Interviewer: The target is the nitrogenase FeMo-cofactor synthesis molybdenum delivery protein NifQ: MRATGGEAGRETRRPGPTRESRYAYWMSHASGQANDALLAKILSSRESGGSALPPNLGLEPSEWQAMLSTHFPSAVPLTTPVPLGADELADEARVVERDDLVALLLAGRAGRCASEGWLAIIVAAACMGGDHLWQDLGLWSREDLSRLMNGNFPALAQRNDRDMKWKRFLYRQLCQAEGVYVCRSPSCEVCVDYARCFGAED

The starting nanobody, numbered sequentially along its chain, is: EVQLVESGGGLVQPGGSLTLSCAASGFTVSGYTMAWYRQAPGKKRELVAAISFRGRTKYMDSVKGRFTISRDNAKNSVYLQMNSLRAEDTAVYYCARLGQFRPGQDSWGQGTLVTVSS

The two are predicted to dock like this:
């Protein structure tokens, strides 16, 4: 049993971990691989409550253990609450959409390292959140997200040359990859891909 | 305006079959993840089946092998074929268009009642 916070002398008040202190911990165990710093930012934010990701970042238990042993051997994550989203209505329905997005990301991977596969799953899980993608991932800046996408999924990322919001960009790429005529925005005047939204094909 | 209109519900005996239809207007079903949900009296609404852009499907465990979700892009419609119906399948069934990655923007039909009773 690992104590998280807790037994602090006469005062039982303890500040929670900061993302900066957890980042330093993760990086002190880093193996020197590409993506260590990006993963450490994601992990530190999740542990300090600053992301929309589930406790294991959306990875299956074996993937979670493989990612940790590859990037942060001997590191010990903080104990997190049991996952609560596994049986939530919206999370279950979005599994199919998440899986399509993982496939899209993998098709655009650089092909340099295993963490591209884990990052595809992590990015897809964060897309289900309600904020900007870099925030839902728990990255520390939009520039961190640009580095993640360009480094791991360059063929896909170079198509976002107009700095479109990443979630909307990824959704448009899913529509284009399927060859479907494009999803209709609730308001046609805000659809940046208007011609694709109103195609005449049945 | 987005509209989802369910039809095909009714009274059926255990072991019977029904096909639910969801006619969509105001958007193209091929651009969204579409789903069927159900809600029995006094129960929480639960996912029954979902279908993505690529035709990837998910089913709740209790309906796997008995229910099939499909869509017809030419008719802008989504279907739920329900076979081997059981009393516990009795519920109001709702068609839903899931928001693009964002759960707070889902659209719902008014529902169609399925009653499985001997």
């Amino acid at each position: 049993m690992r104590a998280t916070g807790g037994e602090a002398g006469r005062e039982t008040r303890r500040p929670g971990p900061t993302r900066e202190s957890r980042y330093a911990y993760w990086m002190s165990h880093a193996s020197g691989q590409a993506n260590d710093a990006l993963l450490a930012k994601i992990l530190s934010s999740r542990e300090s409550g600053g992301s929309a990701l589930p406790p294991n970042l959306g990875l299956e238990p074996s993937e979670w253990q493989a990612m940790l042993s590859t990037h942060f051997p001997s590191a010990v994550p903080l104990t997190t609450p049991v996952p609560l989203g596994a049986d939530e209505l919206a999370d279950e329905a979005r599994v199919v959409e998440r899986d399509d997005l993982v496939a899209l990301l993998l098709a655009g991977r650089a092909g340099r390292c295993a963490s591209e596969g884990w990052l595809a799953i992590i990015v897809a899980a964060a897309c289900m959140g309600g904020d900007h993608l870099w925030q839902d991932l728990g990255l520390w800046s939009r520039e961190d997200l640009s580095r993640l996408m360009n480094g791991n999924f360059p063929a896909l990322a170079q198509r976002n040359d107009r700095d479109m919001k990443w979630k909307r960009f990824l959704y448009r790429q899913l529509c284009q990859a399927e060859g479907v005529y494009v999803c209709r925005s609730p308001s046609c005047e805000v659809c940046v891909d208007y011609a694709r939204c109103f195609g005449a094909e049945d | 305006e987005v509209q989802l209109v369910e039809s095909g519900g009714g009274l059926v005996q255990p072991g019977g079959s029904l096909t639910l239809s969801c006619a969509a207007s105001g958007f193209t079903v091929s651009g969204y993840t579409m789903a069927w949900y159900r809600q029995a009296p006094g129960k929480k609404r639960e996912l029954v089946a979902a279908i993505s852009f690529r035709g990837r499907t998910k089913y709740m465990d209790s309906v796997k092998g008995r229910f099939t979700i499909s869509r017809d892009n030419a008719k802008n419609s989504v279907y739920l074929q329900m076979n081997s119906l059981r009393a516990e399948d009795t519920a109001v069934y709702y068609c839903a268009r899931l928001g693009q990655f964002r759960p707070g923007q889902d659209s719902w039909g008014q529902g169609t009642l399925v009653t499985v009773s001997s």

All structures and binding effects here are computed, not measured.

Does the nanobody mutation P103L tend to improve or spoil binding?

Designer: It is predicted to improve it, and joins the parent sequence. In CDR3, proline only grazes target R94 and M128, whereas leucine rests against K167 and R168, plausibly using their hydrocarbon stems. Binder R102 also gains packing on target R94 and a hydrogen bond to M128's backbone.

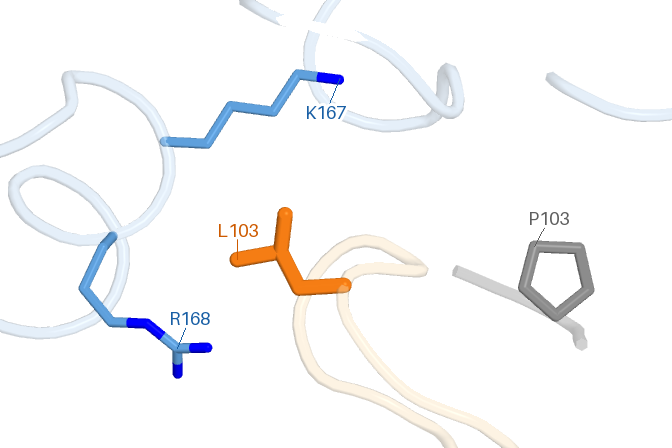
P103L, with the old side chain gray, the new one orange, and target K167 and R168 blue. In every panel, a dashed line is a polar contact in that particular model; some don't hold up in repeat predictions, and the text doesn't count them.

Interviewer: Is G99E worth synthesizing for tighter binding?

Designer: No, alone it is predicted to bind worse, so glycine stays. Both versions of this CDR3 residue make a backbone hydrogen bond to target R94, leaving the decline unexplained.

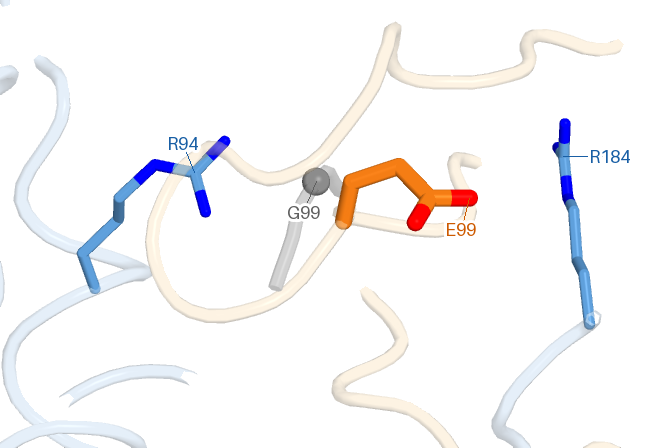
G99E with target R94 and R184.

Interviewer: Does Y32L leave binding intact?

Designer: No, it impairs predicted binding and is dropped. The CDR1 tyrosine brushes target Y171, while leucine finds no lasting partner. Binder K58 and L98 also lose their packing on target E92 and R94, respectively, so tyrosine may support the fit indirectly.

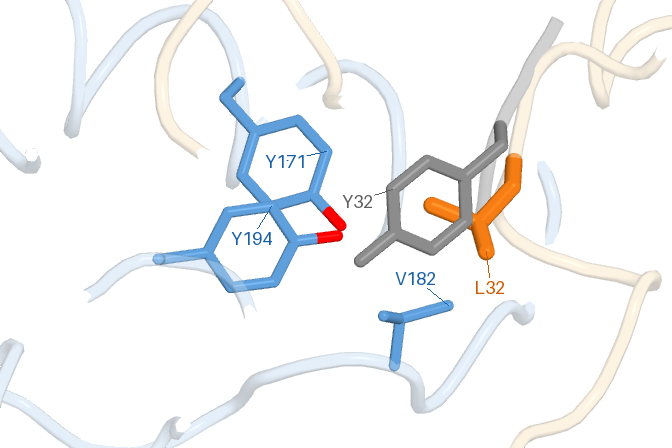
Y32L with target Y171, V182 and Y194.

Interviewer: Do T33S, R54L and Q100L together help or hurt?

Designer: They hurt badly in the prediction, with no reliable placement, so the parent sequence stands. There, T33 in CDR1 makes only glancing contacts, R54 in CDR2 forms a salt bridge with target E178, and Q100 in CDR3 hydrogen-bonds to target R168. Leucine side chains can make neither bond, though no single mutation can be blamed.

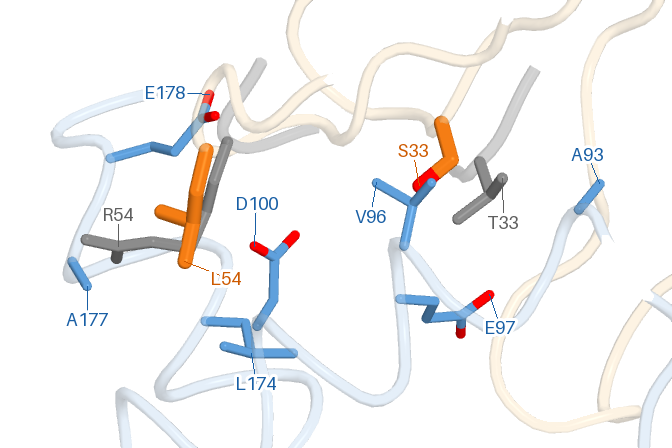
R54L and T33S with target residues including E97, D100 and E178.

Interviewer: Is a variant with S30W, F101M and R102F worth making?

Designer: No, it is expected to bind worse, and its placement is uncertain. The parent sequence keeps S30 against target V180, R102 against target R94 and M128, and F101 among target L101, C127, M128, Y171 and their neighbours. Disturbing that largely hydrophobic cluster may matter, but this step doesn't isolate it.

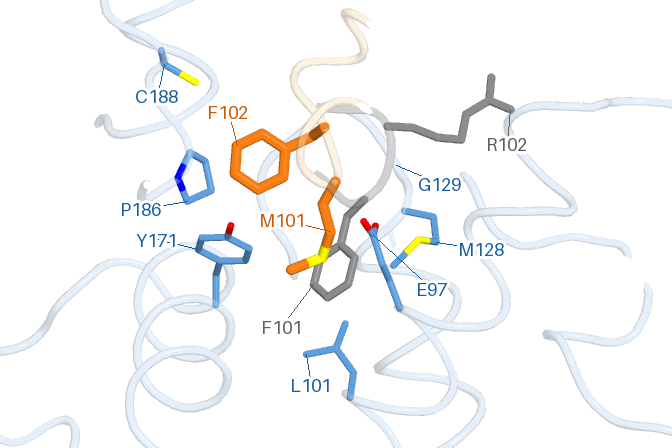
F101M and R102F with target residues including L101, M128 and Y171.

Interviewer: Does binding survive F53Y?

Designer: No, predicted binding is far worse, so phenylalanine stays. It lies in CDR2 against target Y171, L174, C175 and E178, while the tyrosine variant has no convincing bound arrangement. Only a hydroxyl is added, suggesting this patch has little tolerance for extra length or polarity.

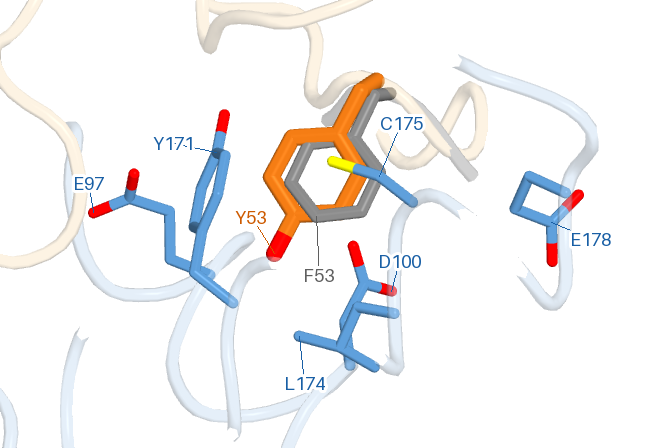
F53Y with target residues including Y171, L174, C175 and E178.

Interviewer: Does D106I improve or spoil binding?

Designer: It improves computed binding and is carried forward. This CDR3 position trades a salt bridge with target R94 for packing on A90. The nanobody shifts: its F101 gains a backbone hydrogen bond to target R94 but leaves L170, and its R102 exchanges packing on target R94 for G129 and a salt bridge with D91. The benefit may come from the nonpolar contact, the rearrangement or both.

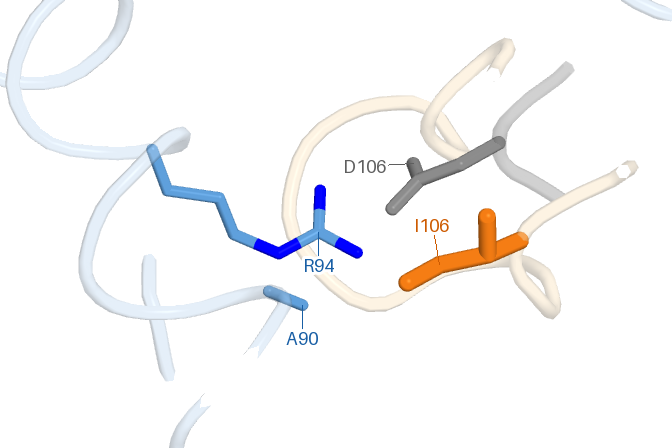
D106I with target A90 and R94.

Interviewer: Would A50R, R54L and F101R together merit synthesis?

Designer: No, predicted binding falls sharply, with no dependable placement, and none is kept. In CDR2, small A50 sits against target A93, and R54 pairs with target E178. Binder F101 occupies a largely hydrophobic patch. Arginine could crowd position 50 or bury a charge at 101, but the effects can't be separated.

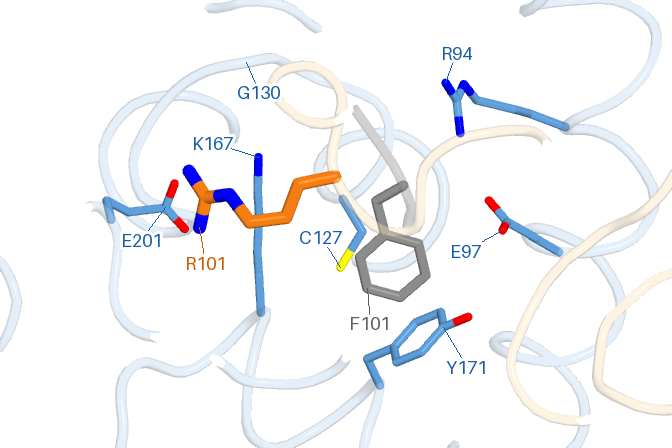
F101R, overlaid on the parent's pose, with target residues including E97, C127, K167 and Y171.

Interviewer: Do G31A, A50R and R54K leave binding intact?

Designer: No, modelled binding is far worse and the placement unresolved, so the parent sequence stays. Its G31 in CDR1 makes a backbone hydrogen bond to target Y171, which a methyl group might disturb. Lysine preserves the charge at 54. A50R again raises suspicion of crowding at target A93, without proving it.

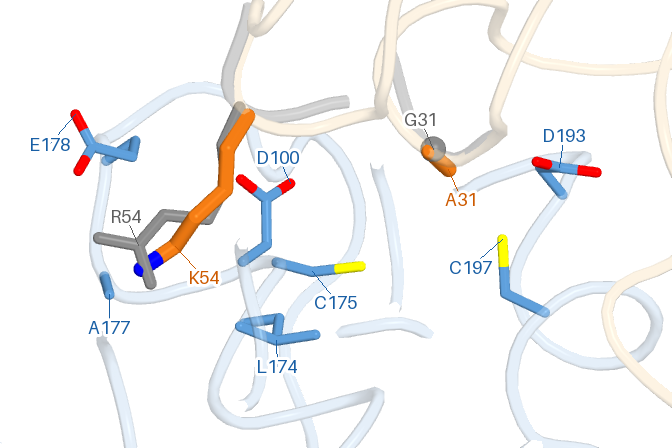
R54K and G31A, overlaid on the parent's pose, with target residues including D100, L174 and E178.

Interviewer: Does F53I tend to help or harm binding?

Designer: It is predicted to help, and enters the parent sequence. Phenylalanine touches target E97, Y171 and L174; isoleucine touches Y171 and C175. Binder R54 gains a backbone hydrogen bond to target D100, so a smaller hydrophobic side chain may let CDR2 settle better.

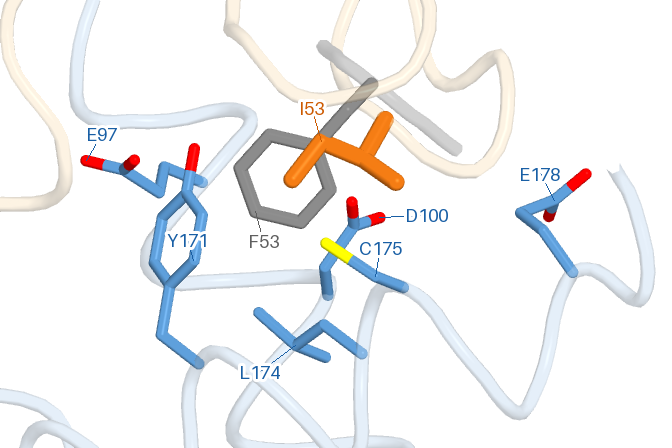
F53I with target residues including D100, Y171, L174 and C175.

Interviewer: Is R54E worth making for tighter binding?

Designer: Probably not; predicted binding looks unchanged, and arginine stays. Glutamate brings negative charge near target D100 and E178 but keeps the backbone bond to D100. Binder I53 gains its own backbone bond to target D100 and packing on E178, while binder R56 loses target V96. The gains may offset the repulsion.

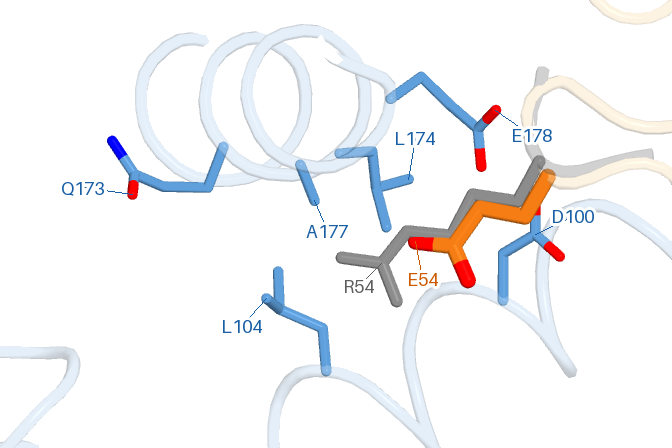
R54E with target residues including D100, L174 and E178.

Interviewer: Does binding hold up with G99E, R102Q and L103P together?

Designer: Yes, it is predicted to improve, and all three are kept. The nanobody shifts, with position 99 retaining its backbone bond to target R94. Position 102 leaves target M128 and G129 and just skims R94. Proline at 103 meets target G129 and G130, where leucine by now has no stable contact.

Binder I53 gains a backbone bond to target D100, and binder R56 and F101 add packing on target D100 and R168, respectively. Binder G31 and F101 lose their backbone bonds. Since G99E hurts alone and leucine beats proline earlier, these preferences seem to depend on their surroundings.

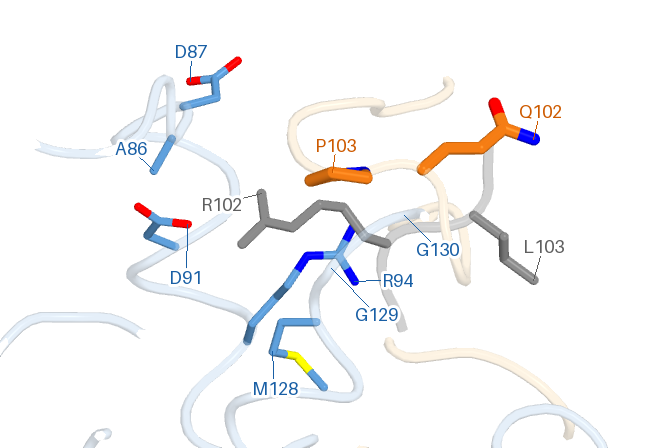
R102Q and L103P with target residues including R94, M128, G129 and G130.

Interviewer: Do S52R, I53F and R54L improve or spoil binding?

Designer: They spoil predicted binding severely, leave no trustworthy placement, and are discarded. All three CDR2 residues in the parent sequence hydrogen-bond to target D100, I53 and R54 through the backbone. Larger side chains at 52 and 53 might disrupt this network, and leucine cannot form the salt bridge to target E178.

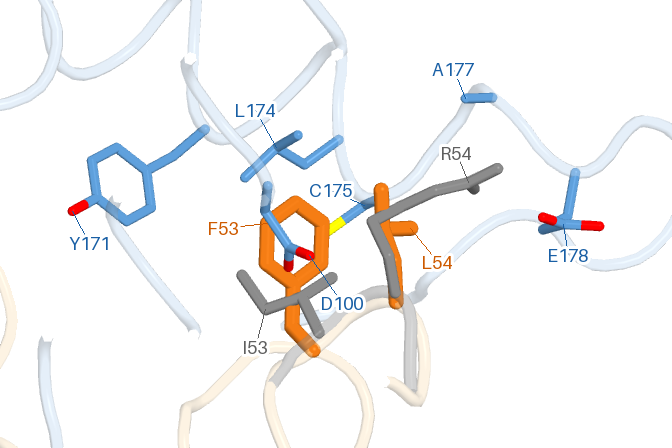
I53F and R54L, overlaid on the parent's pose, with target residues including D100, Y171 and E178.

Interviewer: Is T33P worth synthesizing?

Designer: No, it is expected to bind worse, so threonine stays. Its hydrogen bond to target E97 becomes simple packing, since proline has no donor. The nanobody also shifts, and its I53 loses the backbone bond to target D100.

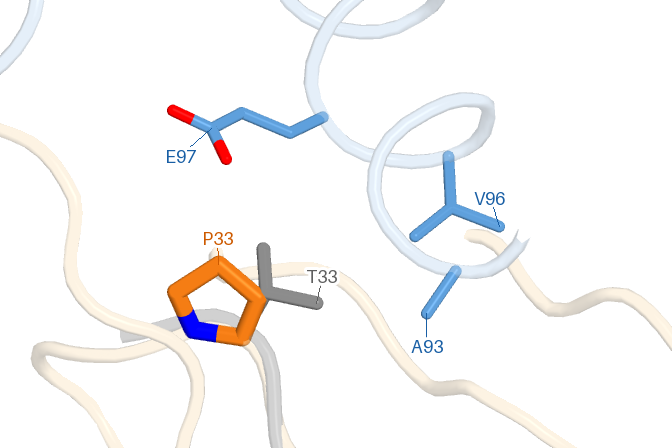
T33P with target A93, V96 and E97.

Interviewer: Does S52L leave binding intact?

Designer: No, computed binding is far worse, with no clear bound arrangement, and serine stays. It fits against target V96 and hydrogen-bonds to D100. Leucine lacks the hydroxyl and is probably too bulky.

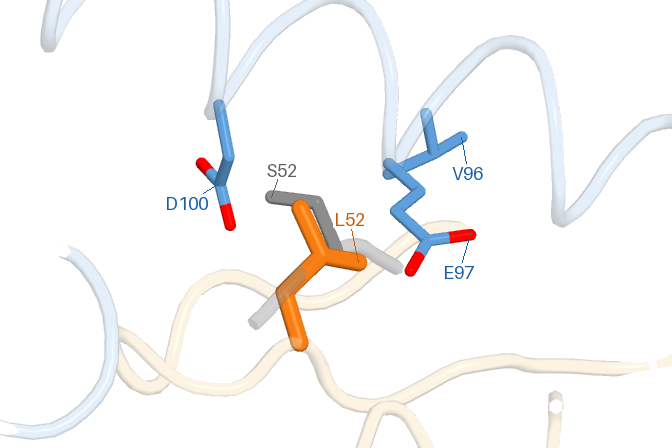
S52L with target V96, E97 and D100.

Interviewer: Which design is best overall?

Designer: The one carrying F53I, G99E, R102Q and D106I, with proline restored at 103. It is predicted to bind far better than the start, with a confidently modelled interface: EVQLVESGGGLVQPGGSLTLSCAASGFTVSGYTMAWYRQAPGKKRELVAAISIRGRTKYMDSVKGRFTISRDNAKNSVYLQMNSLRAEDTAVYYCARLEQFQPGQISWGQGTLVTVSS

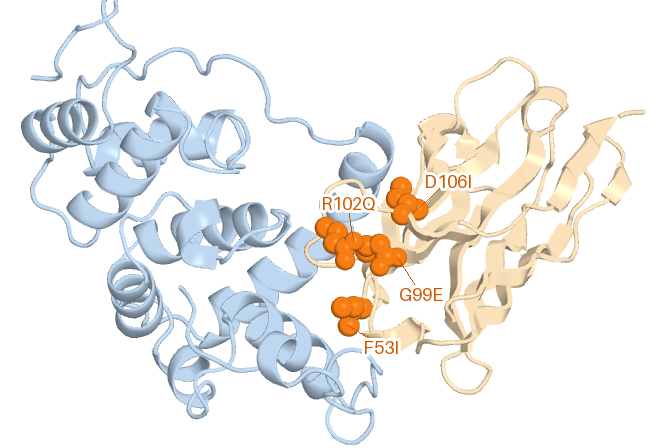
The final complex, with the target pale blue, the binder pale orange and side chains that differ from the start as orange spheres.

Interviewer: What does this target want from a binder?

Designer: The predictions favor small hydroxyl-bearing residues at binder 33 and 52, bonding to target E97 and D100, with the CDR2 backbone and R56 also engaging D100. They favor a compact hydrophobic residue at 53 against target Y171, L174 and C175, and another at 106 against target L89 and A90.

Binder A50 on target A93 and binder F101 on target K167, R168 and Y171 look worth preserving, though they change only in combinations. Position 54 tolerates charge reversal, so its backbone bond may matter more than its charge. Positions 99, 102 and 103 are best judged together.

The predictions argue against leucine at 32, proline at 33, bulk at 52 and tyrosine at 53.